Our target is a helix-turn-helix DNA-binding domain protein, with this sequence: MSDNQATDGPRFPHVHVELVGQDGNAMSIIGRVAAALRGGGADTREVNQFVNEAMSGDYDNVIATACRWVEVS

Our binder is a nanobody, which starts out like this: QVQLQESGGGLVQAGGSLRLSCAASGRDSSSLLMGWFRQAPGKEREFVTAITSSGGKTNYADSVKGRFTISRDNAKNTAYLQMNSLKPEDTAVYYCAGLDVYRYRGGEPIEYWGQGTQVTVSS

Co-folded model of the target and the binder:
Amino acid sequence: MSDNQATDGPRFPHVHVELVGQDGNAMSIIGRVAAALRGGGADTREVNQFVNEAMSGDYDNVIATACRWVEVS
Amino acid sequence: QVQLQESGGGLVQAGGSLRLSCAASGRDSSSLLMGWFRQAPGKEREFVTAITSSGGKTNYADSVKGRFTISRDNAKNTAYLQMNSLKPEDTAVYYCAGLDVYRYRGGEPIEYWGQGTQVTVSS
């Protein structure tokens, strides 16, 4: 085990997002994840946190943030 | 219904500058994540940059970092793209886009698009 946390999966593990066909499109990725989070029970504060986290870096950060919040396929 | 209208495109010499504007109108248009995309002839539309509704966070494609700056004026409900050090490869139709991160329909995000403005950079 590489760390001591039992919750190494995404913050909303029951929320699944497909990102196929969204290469290089940071806004589309953010939109799809935000919509899925709201559908999966995230409140407005949590969605805003996701958006700000995703937007805090480059495109790779958008992908990395999506994977930290939802199950990406 | 949100509507987006781009302006500011035109012909400019390489090394020059242009500033594009995207005026948003309609209900909830002030809460949009806004951004710019571009499409050159024969190429797929590509992401250029985005800015959060507050204006506090931005994201840039690698090809434009250091040359382009996105900003917004929420009093005018308008996003701006300042394009500096323009190159012939920046020639494209530039589209404004808006995304409602808080509302969705059928599990899909709600996206708005402008009609595009032509930018042509001559050598």
């Amino acid at each position: 085990m590489s760390d001591n946390q039992a919750t190494d999966g995404p913050r909303f593990p029951h929320v699944h997002v497909e990102l196929v066909g969204q290469d290089g499109n940071a806004m589309s990725i953010i939109g799809r994840v935000a919509a899925a989070l709201r559908g999966g029970g995230a409140d407005t504060r949590e969605v805003n946190q996701f958006v700000n986290e995703a937007m805090s870096g480059d495109y790779d950060n958008v992908i990395a943030t999506a994977c930290r919040w939802v199950e990406v396929s | 219904q949100v509507q987006l209208q781009e302006s500011g495109g035109g012909l400019v010499q390489a090394g020059g500058s242009l500033r594009l504007s995207c005026a948003a109108s309609g209900r909830d248009s002030s809460s949009l994540l806004m951004g710019w995309f571009r499409q050159a002839p024969g190429k797929e539309r590509e992401f250029v940059t985005a800015i959060t509704s507050s204006g506090g966070k931005t994201n840039y494609a690698d090809s434009v970092k250091g040359r382009f700056t996105i900003s917004r004026d929420n009093a005018k409900n308008t996003a701006y793209l300042q394009m500096n050090s323009l190159k012939p490869e920046d020639t494209a139709v530039y589209y404004c886009a808006g995304l409602d991160v808080y509302r969705y329909r059928g599990g899909e995000p709600i996206e708005y698009w402008g009609q595009g403005t032509q930018v042509t950079v001559s050598s």

We number each chain sequentially, without an antibody numbering scheme. Every structure and outcome you will meet is a model's prediction, and none comes from an experiment.

The site on the target is mostly helical. One stretch presents Met27, Ile30, Gly31, Arg32, Ala35 and Arg38. Another presents Thr44, Val47, Asn48, Val51, Asn52 and Met55, then runs into a loop from Ser56 to Asp58. The nanobody meets this surface with its three CDR loops and part of its framework. Each candidate makes one or more substitutions in the working design, our best binder so far, and is compared with it.

## Candidate 1

We begin in the binder's CDR1 with Leu33 to Gly. The leucine rests against the target's Met27, Ile30 and Met55. With this substitution, the binder is expected to bind much less tightly, and it has no reliable placement on the target. Glycine has no side chain, so it probably leaves a hole among these hydrophobic residues. We keep the leucine.

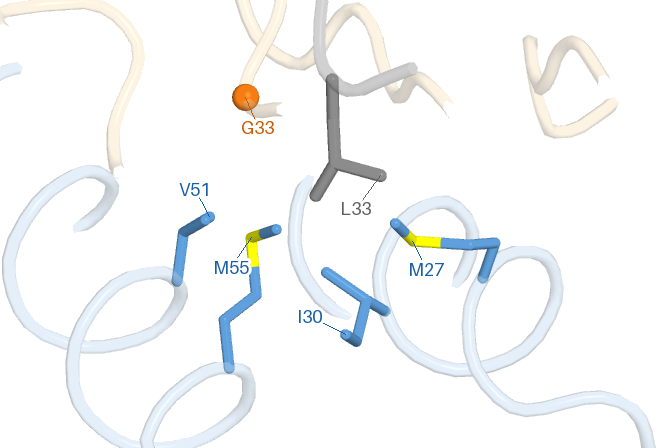
Leu33 to Gly near Met27, Ile30, Val51 and Met55, with the old side chain in gray, the new in orange and the target's residues in blue. Each close-up shows one of several predicted models, with close polar atoms joined by dashes; some don't hold up in repeat predictions, and the text doesn't count them.

## Candidate 2

Next comes Val101 to Gln in CDR3, where the valine contacts the target's Val51. In terms of binding, this presumably makes the binder inferior to the working design. The glutamine only grazes the target's Val47, Asn48 and Val51. A flexible, polar side chain seems a poor partner for those valines, so Val101 stays.

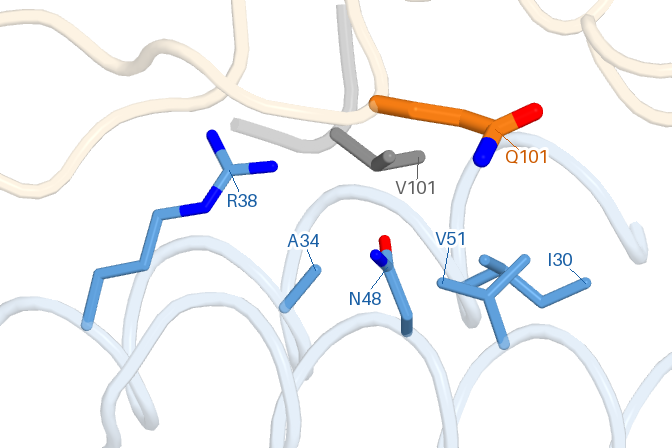
Val101 to Gln, with the target's Ile30, Ala34, Arg38, Asn48 and Val51.

## Candidate 3

Here we combine Ala97 to Val, Pro109 to Lys and Glu111 to Arg. Ala97 touches the target's Met27, Pro109 lies against its Gly31 and Arg32, and Glu111 skims its Ser28. Together, these appear strongly unfavorable to predicted binding, and no convincing complex emerges. New positive charge near the target's Arg32 could be repulsive, but we cannot single out a substitution. We drop all three.

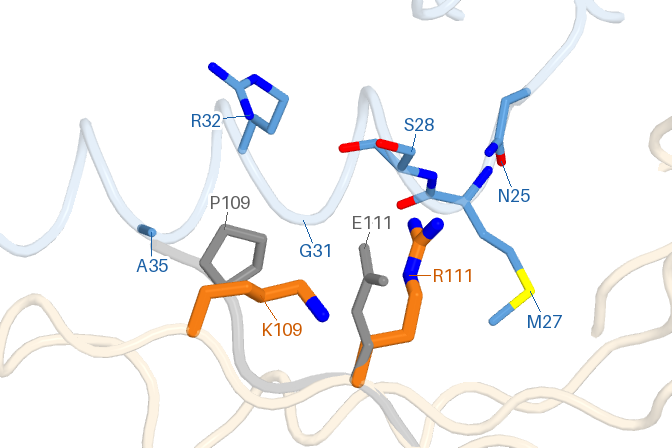
Pro109 to Lys and Glu111 to Arg, laid onto the earlier design's pose near the target's Ser28, Gly31 and Arg32.

## Candidate 4

Now we try Val101 to Asn, again replacing the contact with the target's Val51. For this variant, the predicted affinity declines sharply, and the binder's position becomes uncertain. Asparagine is close to valine in size, so polarity is the likelier problem: an amide is costly to bury without hydrogen-bond partners. Valine remains.

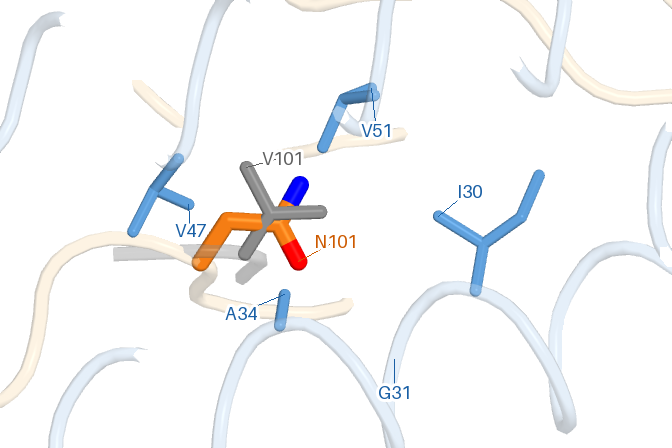
Val101 to Asn, with the target's Ala34, Val47 and Val51.

## Candidate 5

This candidate has Lys57 to Ser, Thr58 to Ile and Glu108 to Val. Lys57 leans on the target's Met55, Thr58 brushes its Met55 and Gly57, and Glu108 forms a salt bridge with its Arg32. With these substitutions, the binder is expected to bind less tightly.

Ser57 gains a hydrogen bond to the target's Asn52, but Ile58 and Val108 hardly reach the target. The salt bridge is gone, as is the bond from the binder's Asn59 to the backbone of the target's Asp58. Those losses may outweigh the gain, and we carry nothing forward.

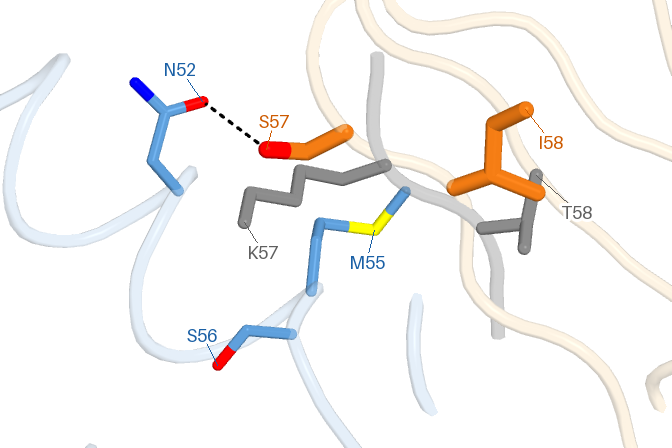
Lys57 to Ser and Thr58 to Ile, with the target's Asn52, Met55 and Ser56.

## Candidate 6

We pair Leu33 to Tyr with Thr52 to Asn. Both original residues contact the target's Met55, and the leucine also reaches its Met27 and Ile30. As a binder, this candidate is predicted to be far inferior to the working design, with no dependable pose. Tyrosine may be too bulky for the leucine's space, though the asparagine could also contribute. Neither is kept.

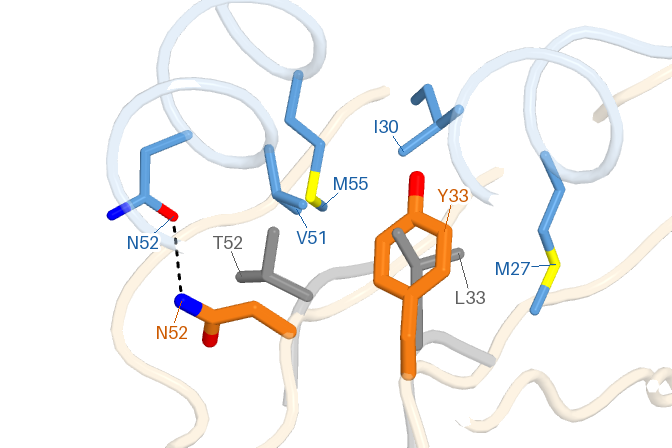
Leu33 to Tyr and Thr52 to Asn, with the target's Met27, Ile30 and Met55.

## Candidate 7

Consider Tyr104 to Leu, where the ring lies against the target's Ala35 and Arg38. In the model, this substitution seems inconsequential for binding. Leucine holds on to Ala35 but not Arg38, and the binder's Leu99 loses touch with the target's Ile30. The ring apparently contributes little that leucine cannot. With nothing gained, the working design stands.

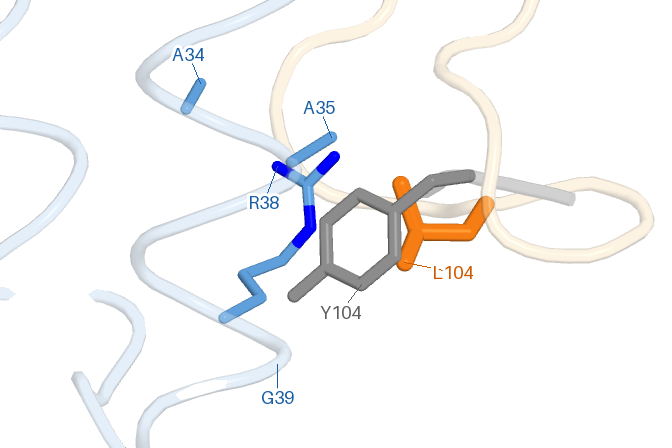
Tyr104 to Leu, with the target's Ala35 and Arg38.

## Candidate 8

Now take Leu33 to Val, Met34 to Gln and Ala97 to Ile. Leu33 spans the target's Met27, Ile30 and Met55, while Ala97 contacts that same Met27 and Met34 just grazes it. For this variant, the computed affinity declines.

Gln34 and Ile97 keep much the same contacts, and the binder's Lys57 picks up the target's Ser56. Val33, however, reaches only Met27. The shorter branch is a plausible cause, though it is not tested alone. We discard the set.

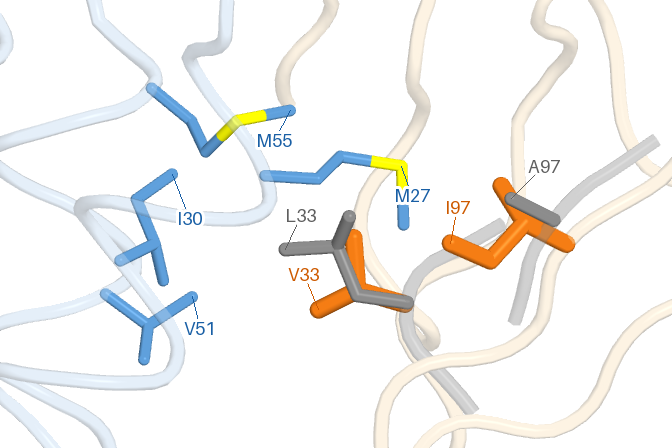
Leu33 to Val and Ala97 to Ile, with the target's Met27, Ile30 and Met55.

## Candidate 9

Next are Tyr102 to Arg and Pro109 to Gln. The tyrosine covers the target's Thr44, Val47 and Asn48, hydrogen bonding to that asparagine, and the proline meets its Gly31 and Arg32. With this pair, the binder is expected to bind far less tightly, and the model cannot place it with confidence. Arginine would replace a ring with a positive charge near the target's Arg38, but either change could be responsible. Both are set aside.

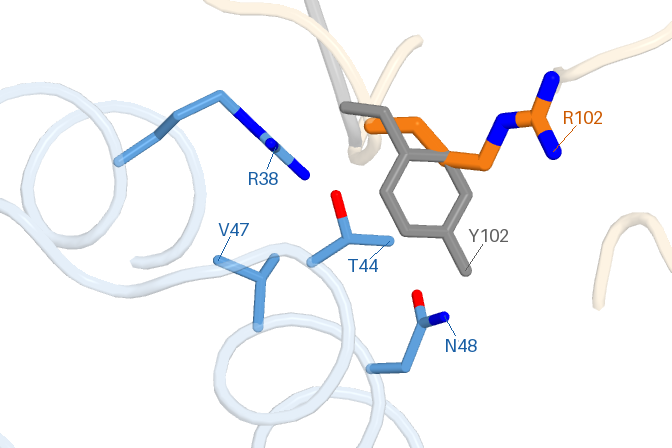
Tyr102 to Arg, with the target's Arg38, Thr44, Val47 and Asn48.

## Candidate 10

We try Leu99 to Tyr with Tyr104 to Arg. Leu99 sits against the target's Met27, Ile30 and Gly31, and Tyr104 against its Ala35 and Arg38. For binding, the pair presumably leaves us far behind the working design, and no trustworthy pose is found. A ring at 99 might crowd the target's helix, and Arg104 might repel its Arg38. We keep neither.

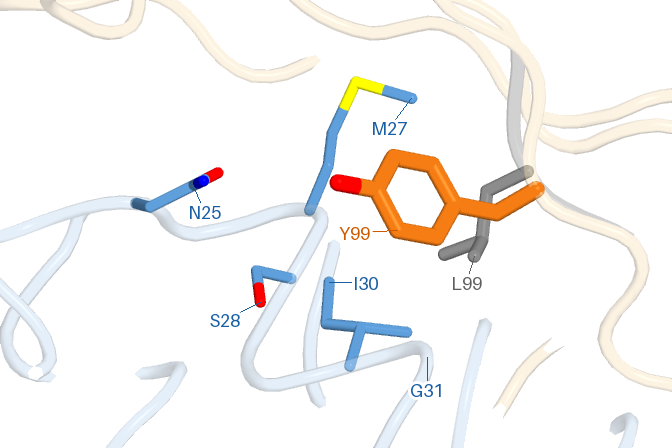
Leu99 to Tyr, with the target's Met27, Ile30 and Gly31.

## Candidate 11

This one combines Gly55 to Glu, Thr58 to Arg and Tyr104 to Ser. Gly55 has no steady contact, Thr58 skims the target's Met55 and Gly57, and Tyr104 touches its Ala35 and Arg38. Placed in the working design, the set appears favorable to predicted binding.

Glu55 now meets the target's Asn52, while Arg58 and Ser104 make only glancing contact. The binder's Thr52 gains a hydrogen bond to that same asparagine, and its Ser54 gains one to the target's Asn48. A better-seated CDR2 may explain the gain, but the credit belongs to the group. All three enter the working design.

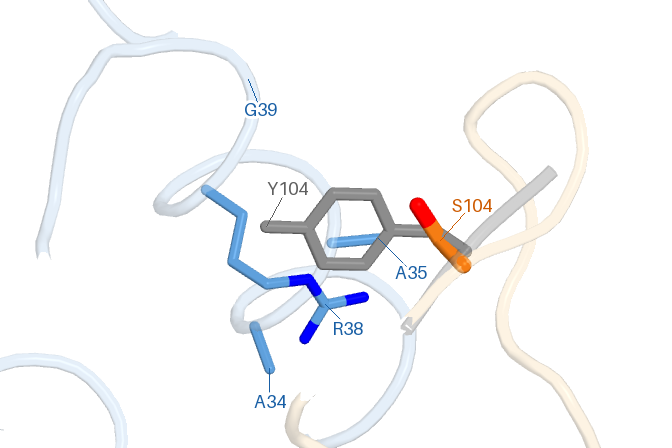
Tyr104 to Ser, with the target's Ala35 and Arg38.

## Candidate 12

We follow with Ser104 to Leu, where the serine only brushes the target's Ala35 and Arg38. For this variant, the predicted affinity holds steady. Leucine settles against Ala35, and the binder's Val101 and Pro109 gain contacts, while its Leu33, Asn59 and Leu99 lose some. Position 104 looks tolerant, and we keep serine.

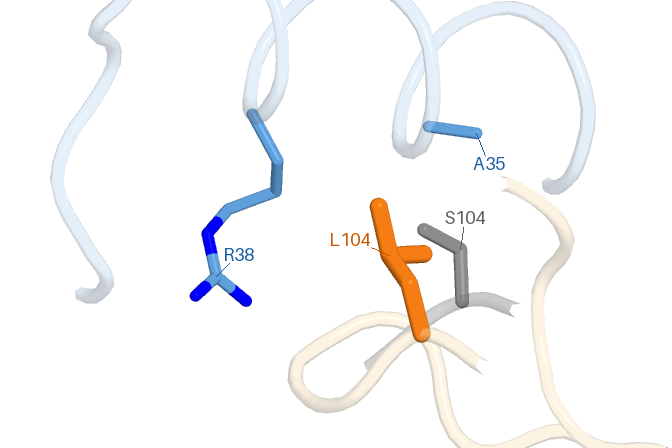
Ser104 to Leu, with the target's Ala35 and Arg38.

## Candidate 13

Now comes Val101 to Pro. In this working design, the valine touches the target's Val51, and its backbone hydrogen bonds to the target's Arg38. With proline, the binder is expected to bind about as tightly. That bond disappears, as does the contact of the binder's Lys57 with the target's Ser56, but the Val51 contact survives. Recalling glutamine and asparagine, we infer that a compact, nonpolar residue is what matters. Valine stays.

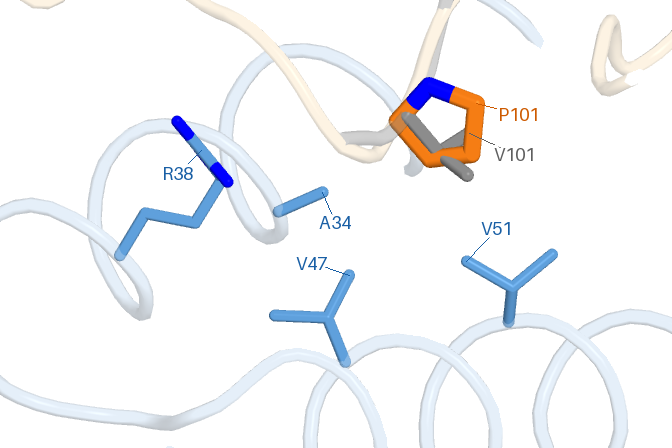
Val101 to Pro, with the target's Arg38, Val47 and Val51.

## Candidate 14

Next is Glu111 to Phe, at a CDR3 position that currently has no steady target contact. This presumably makes the binder superior to the working design. The new ring lies against the target's Met27 and Ser28, likely extending the hydrophobic cover around that methionine. Since it is the only substitution, we can credit it directly, and we carry it forward.

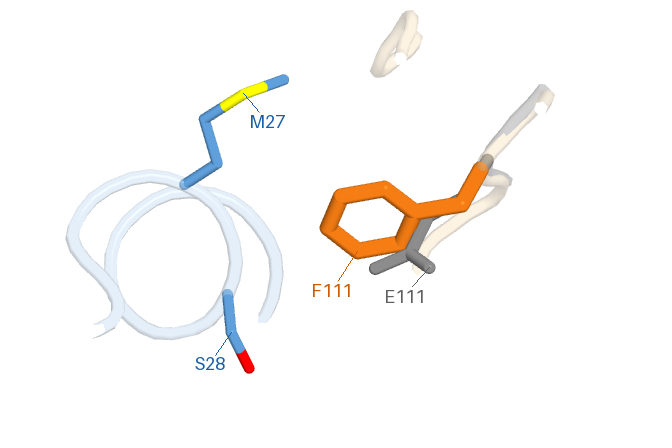
Glu111 to Phe, with the target's Met27 and Ser28.

## Candidate 15

Here we have Leu99 to Ile and Tyr102 to Leu. Leu99 contacts the target's Met27, Ile30 and Gly31, and Tyr102 contacts its Thr44, Val47 and Asn48, with a hydrogen bond to the last. In the model, the pair seems unfavorable to binding.

Ile99 misses Ile30. Leu102 makes a backbone bond to the target's Arg38 but lets go of Asn48, as does the binder's Ser54. Although the binder's Val101 gains the target's Ala34, the overall fit is probably poorer. We keep the original residues.

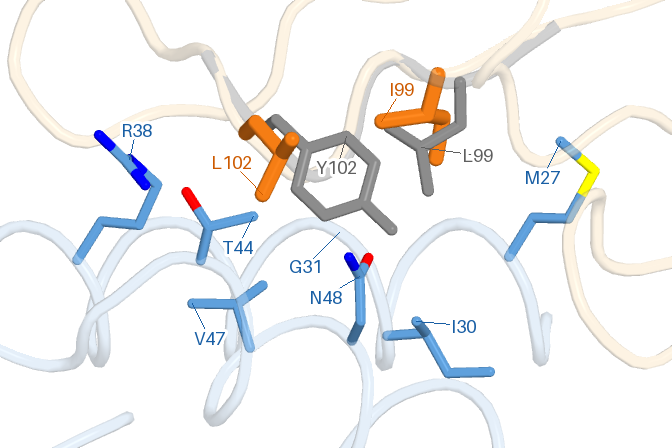
Tyr102 to Leu and Leu99 to Ile, with the target's Met27, Ile30, Val47 and Asn48.

## Candidate 16

We now make Glu55 to Gly and Tyr102 to Phe. The glutamate touches the target's Asn52, and the tyrosine covers its Thr44, Val47 and Asn48 and bonds to Asn48. For this variant, the computed affinity is essentially unchanged.

Phe102 covers the same residues and makes a backbone bond to the target's Arg38, but loses the hydroxyl's bond. Gly55 has no steady contact, and the hydrogen bonds gained in candidate 11 vanish. Unless the two changes offset each other, those bonds are dispensable and the ring matters more than its hydroxyl. The working design stands.

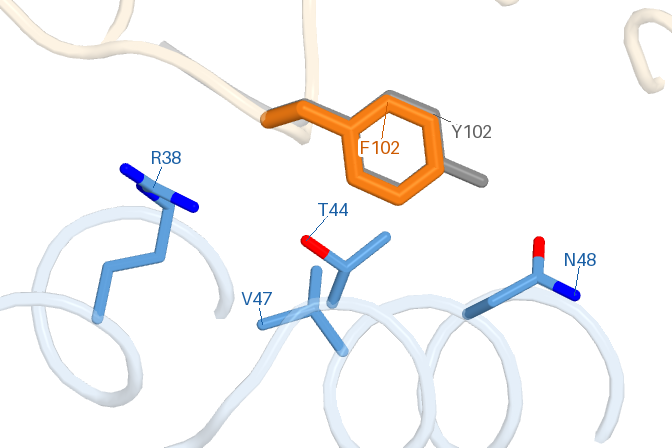
Tyr102 to Phe, with the target's Arg38, Thr44, Val47 and Asn48.

## Candidate 17

Take Ser54 to Thr with Arg103 to Asp. The serine hydrogen bonds to the target's Asn48 and Asn52, and the arginine grazes its Arg38. With these substitutions, the binder is expected to bind about as tightly. Thr54 keeps the bond to Asn52 and simply touches Asn48. Asp103 forms no salt bridge with Arg38, perhaps because it is too distant for the charge reversal to count. Neither is adopted.

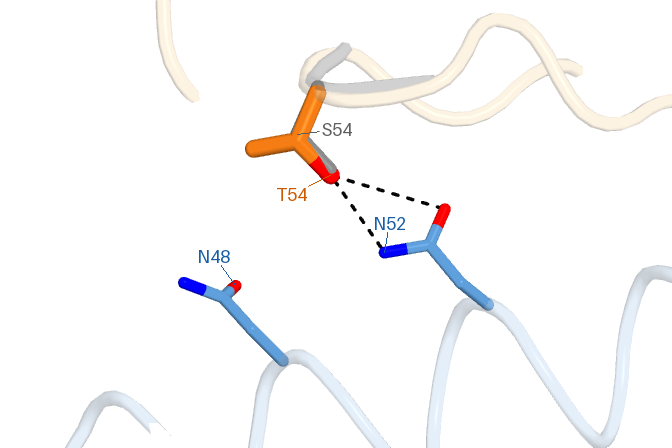
Ser54 to Thr, with the target's Asn48 and Asn52.

## Candidate 18

This candidate pairs Ala50 to Thr with Leu99 to Phe. Both original residues touch the target's Met27, and the leucine also meets its Ile30 and Gly31. The result is predicted to bind far worse than the working design, without a credible pose. Both replacements are larger, so crowding around Met27 is a reasonable guess, and either could cause it. We drop them.

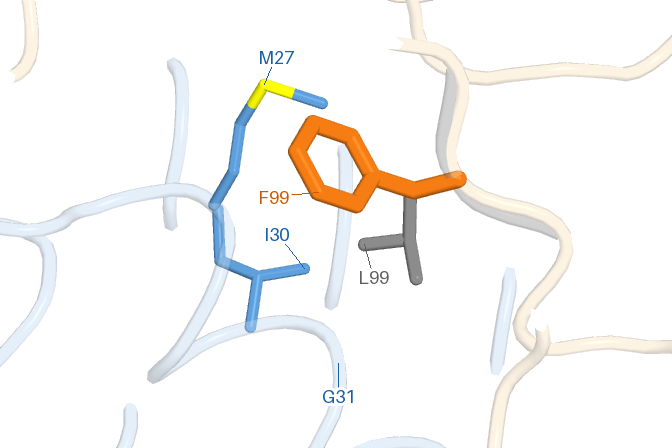
Leu99 to Phe, laid onto the earlier design's pose beside the target's Met27, Ile30 and Gly31.

## Candidate 19

We turn to Ala50 to Gly and Pro109 to Gly. The alanine touches the target's Met27, and the proline its Gly31 and Arg32. It seems that this pair is favorable to predicted binding.

Gly50 only brushes the target's Met55, but Gly109 forms a backbone-to-backbone hydrogen bond with its Gly31. The binder's Glu108 regains its salt bridge to the target's Arg32, and its Thr52 and Val101 add contacts, while its Ala97 and Leu99 give some up. Replacing proline frees a backbone NH and may let CDR3 sit closer, though we cannot separate the two glycines' effects. Both are kept.

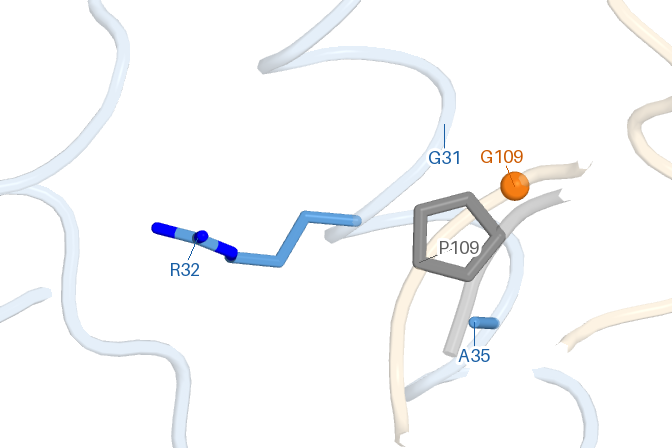
Pro109 to Gly, with the target's Gly31, Arg32 and Ala35.

## The design and its target

That gives us our best design: QVQLQESGGGLVQAGGSLRLSCAASGRDSSSLLMGWFRQAPGKEREFVTGITSSEGKRNYADSVKGRFTISRDNAKNTAYLQMNSLKPEDTAVYYCAGLDVYRSRGGEGIFYWGQGTQVTVSS

It carries Ala50 to Gly, Gly55 to Glu, Thr58 to Arg, Tyr104 to Ser, Pro109 to Gly and Glu111 to Phe. Its interface is modelled with confidence, and it is predicted to bind far better than the starting nanobody.

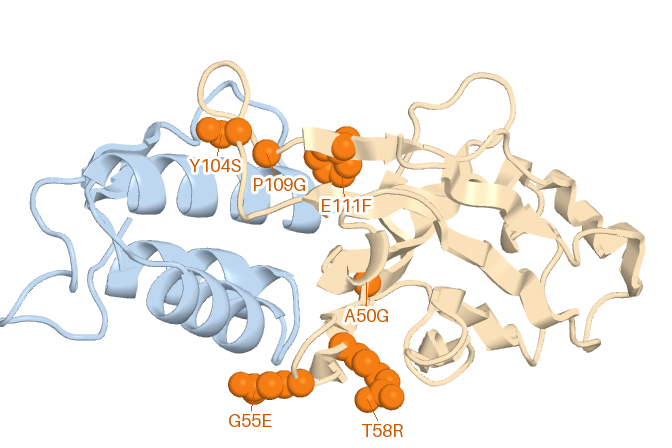
The final complex, with the target in pale blue, the binder in pale orange and side chains that differ from the start as orange spheres.

So what does this target want? The predictions favor well-fitted hydrophobic cover for its Met27, Ile30 and Met55. The binder supplies this with leucines at 33 and 99, framework Phe37 and Phe47, and the added Phe111. They also favor a compact, nonpolar residue at binder position 101, against the target's Val51, and probably an aromatic ring at 102, over its Thr44, Val47 and Asn48.

Around that core, the favored design has glycines at 50 and 109, Glu108 paired with the target's Arg32, and Asn59 bonded to the backbone of the target's loop. Small hydroxyl residues at binder positions 52 and 54 meet the target's asparagines, though some of those bonds appear optional. Position 104 accepts tyrosine, leucine or serine.

The clearest things to avoid are glycine at binder position 33 and polar amides at 101. With less certainty, because they appear only in combinations, the predictions also argue against aromatic rings at 33 or 99, and against new positive charges facing the target's Arg32 and Arg38.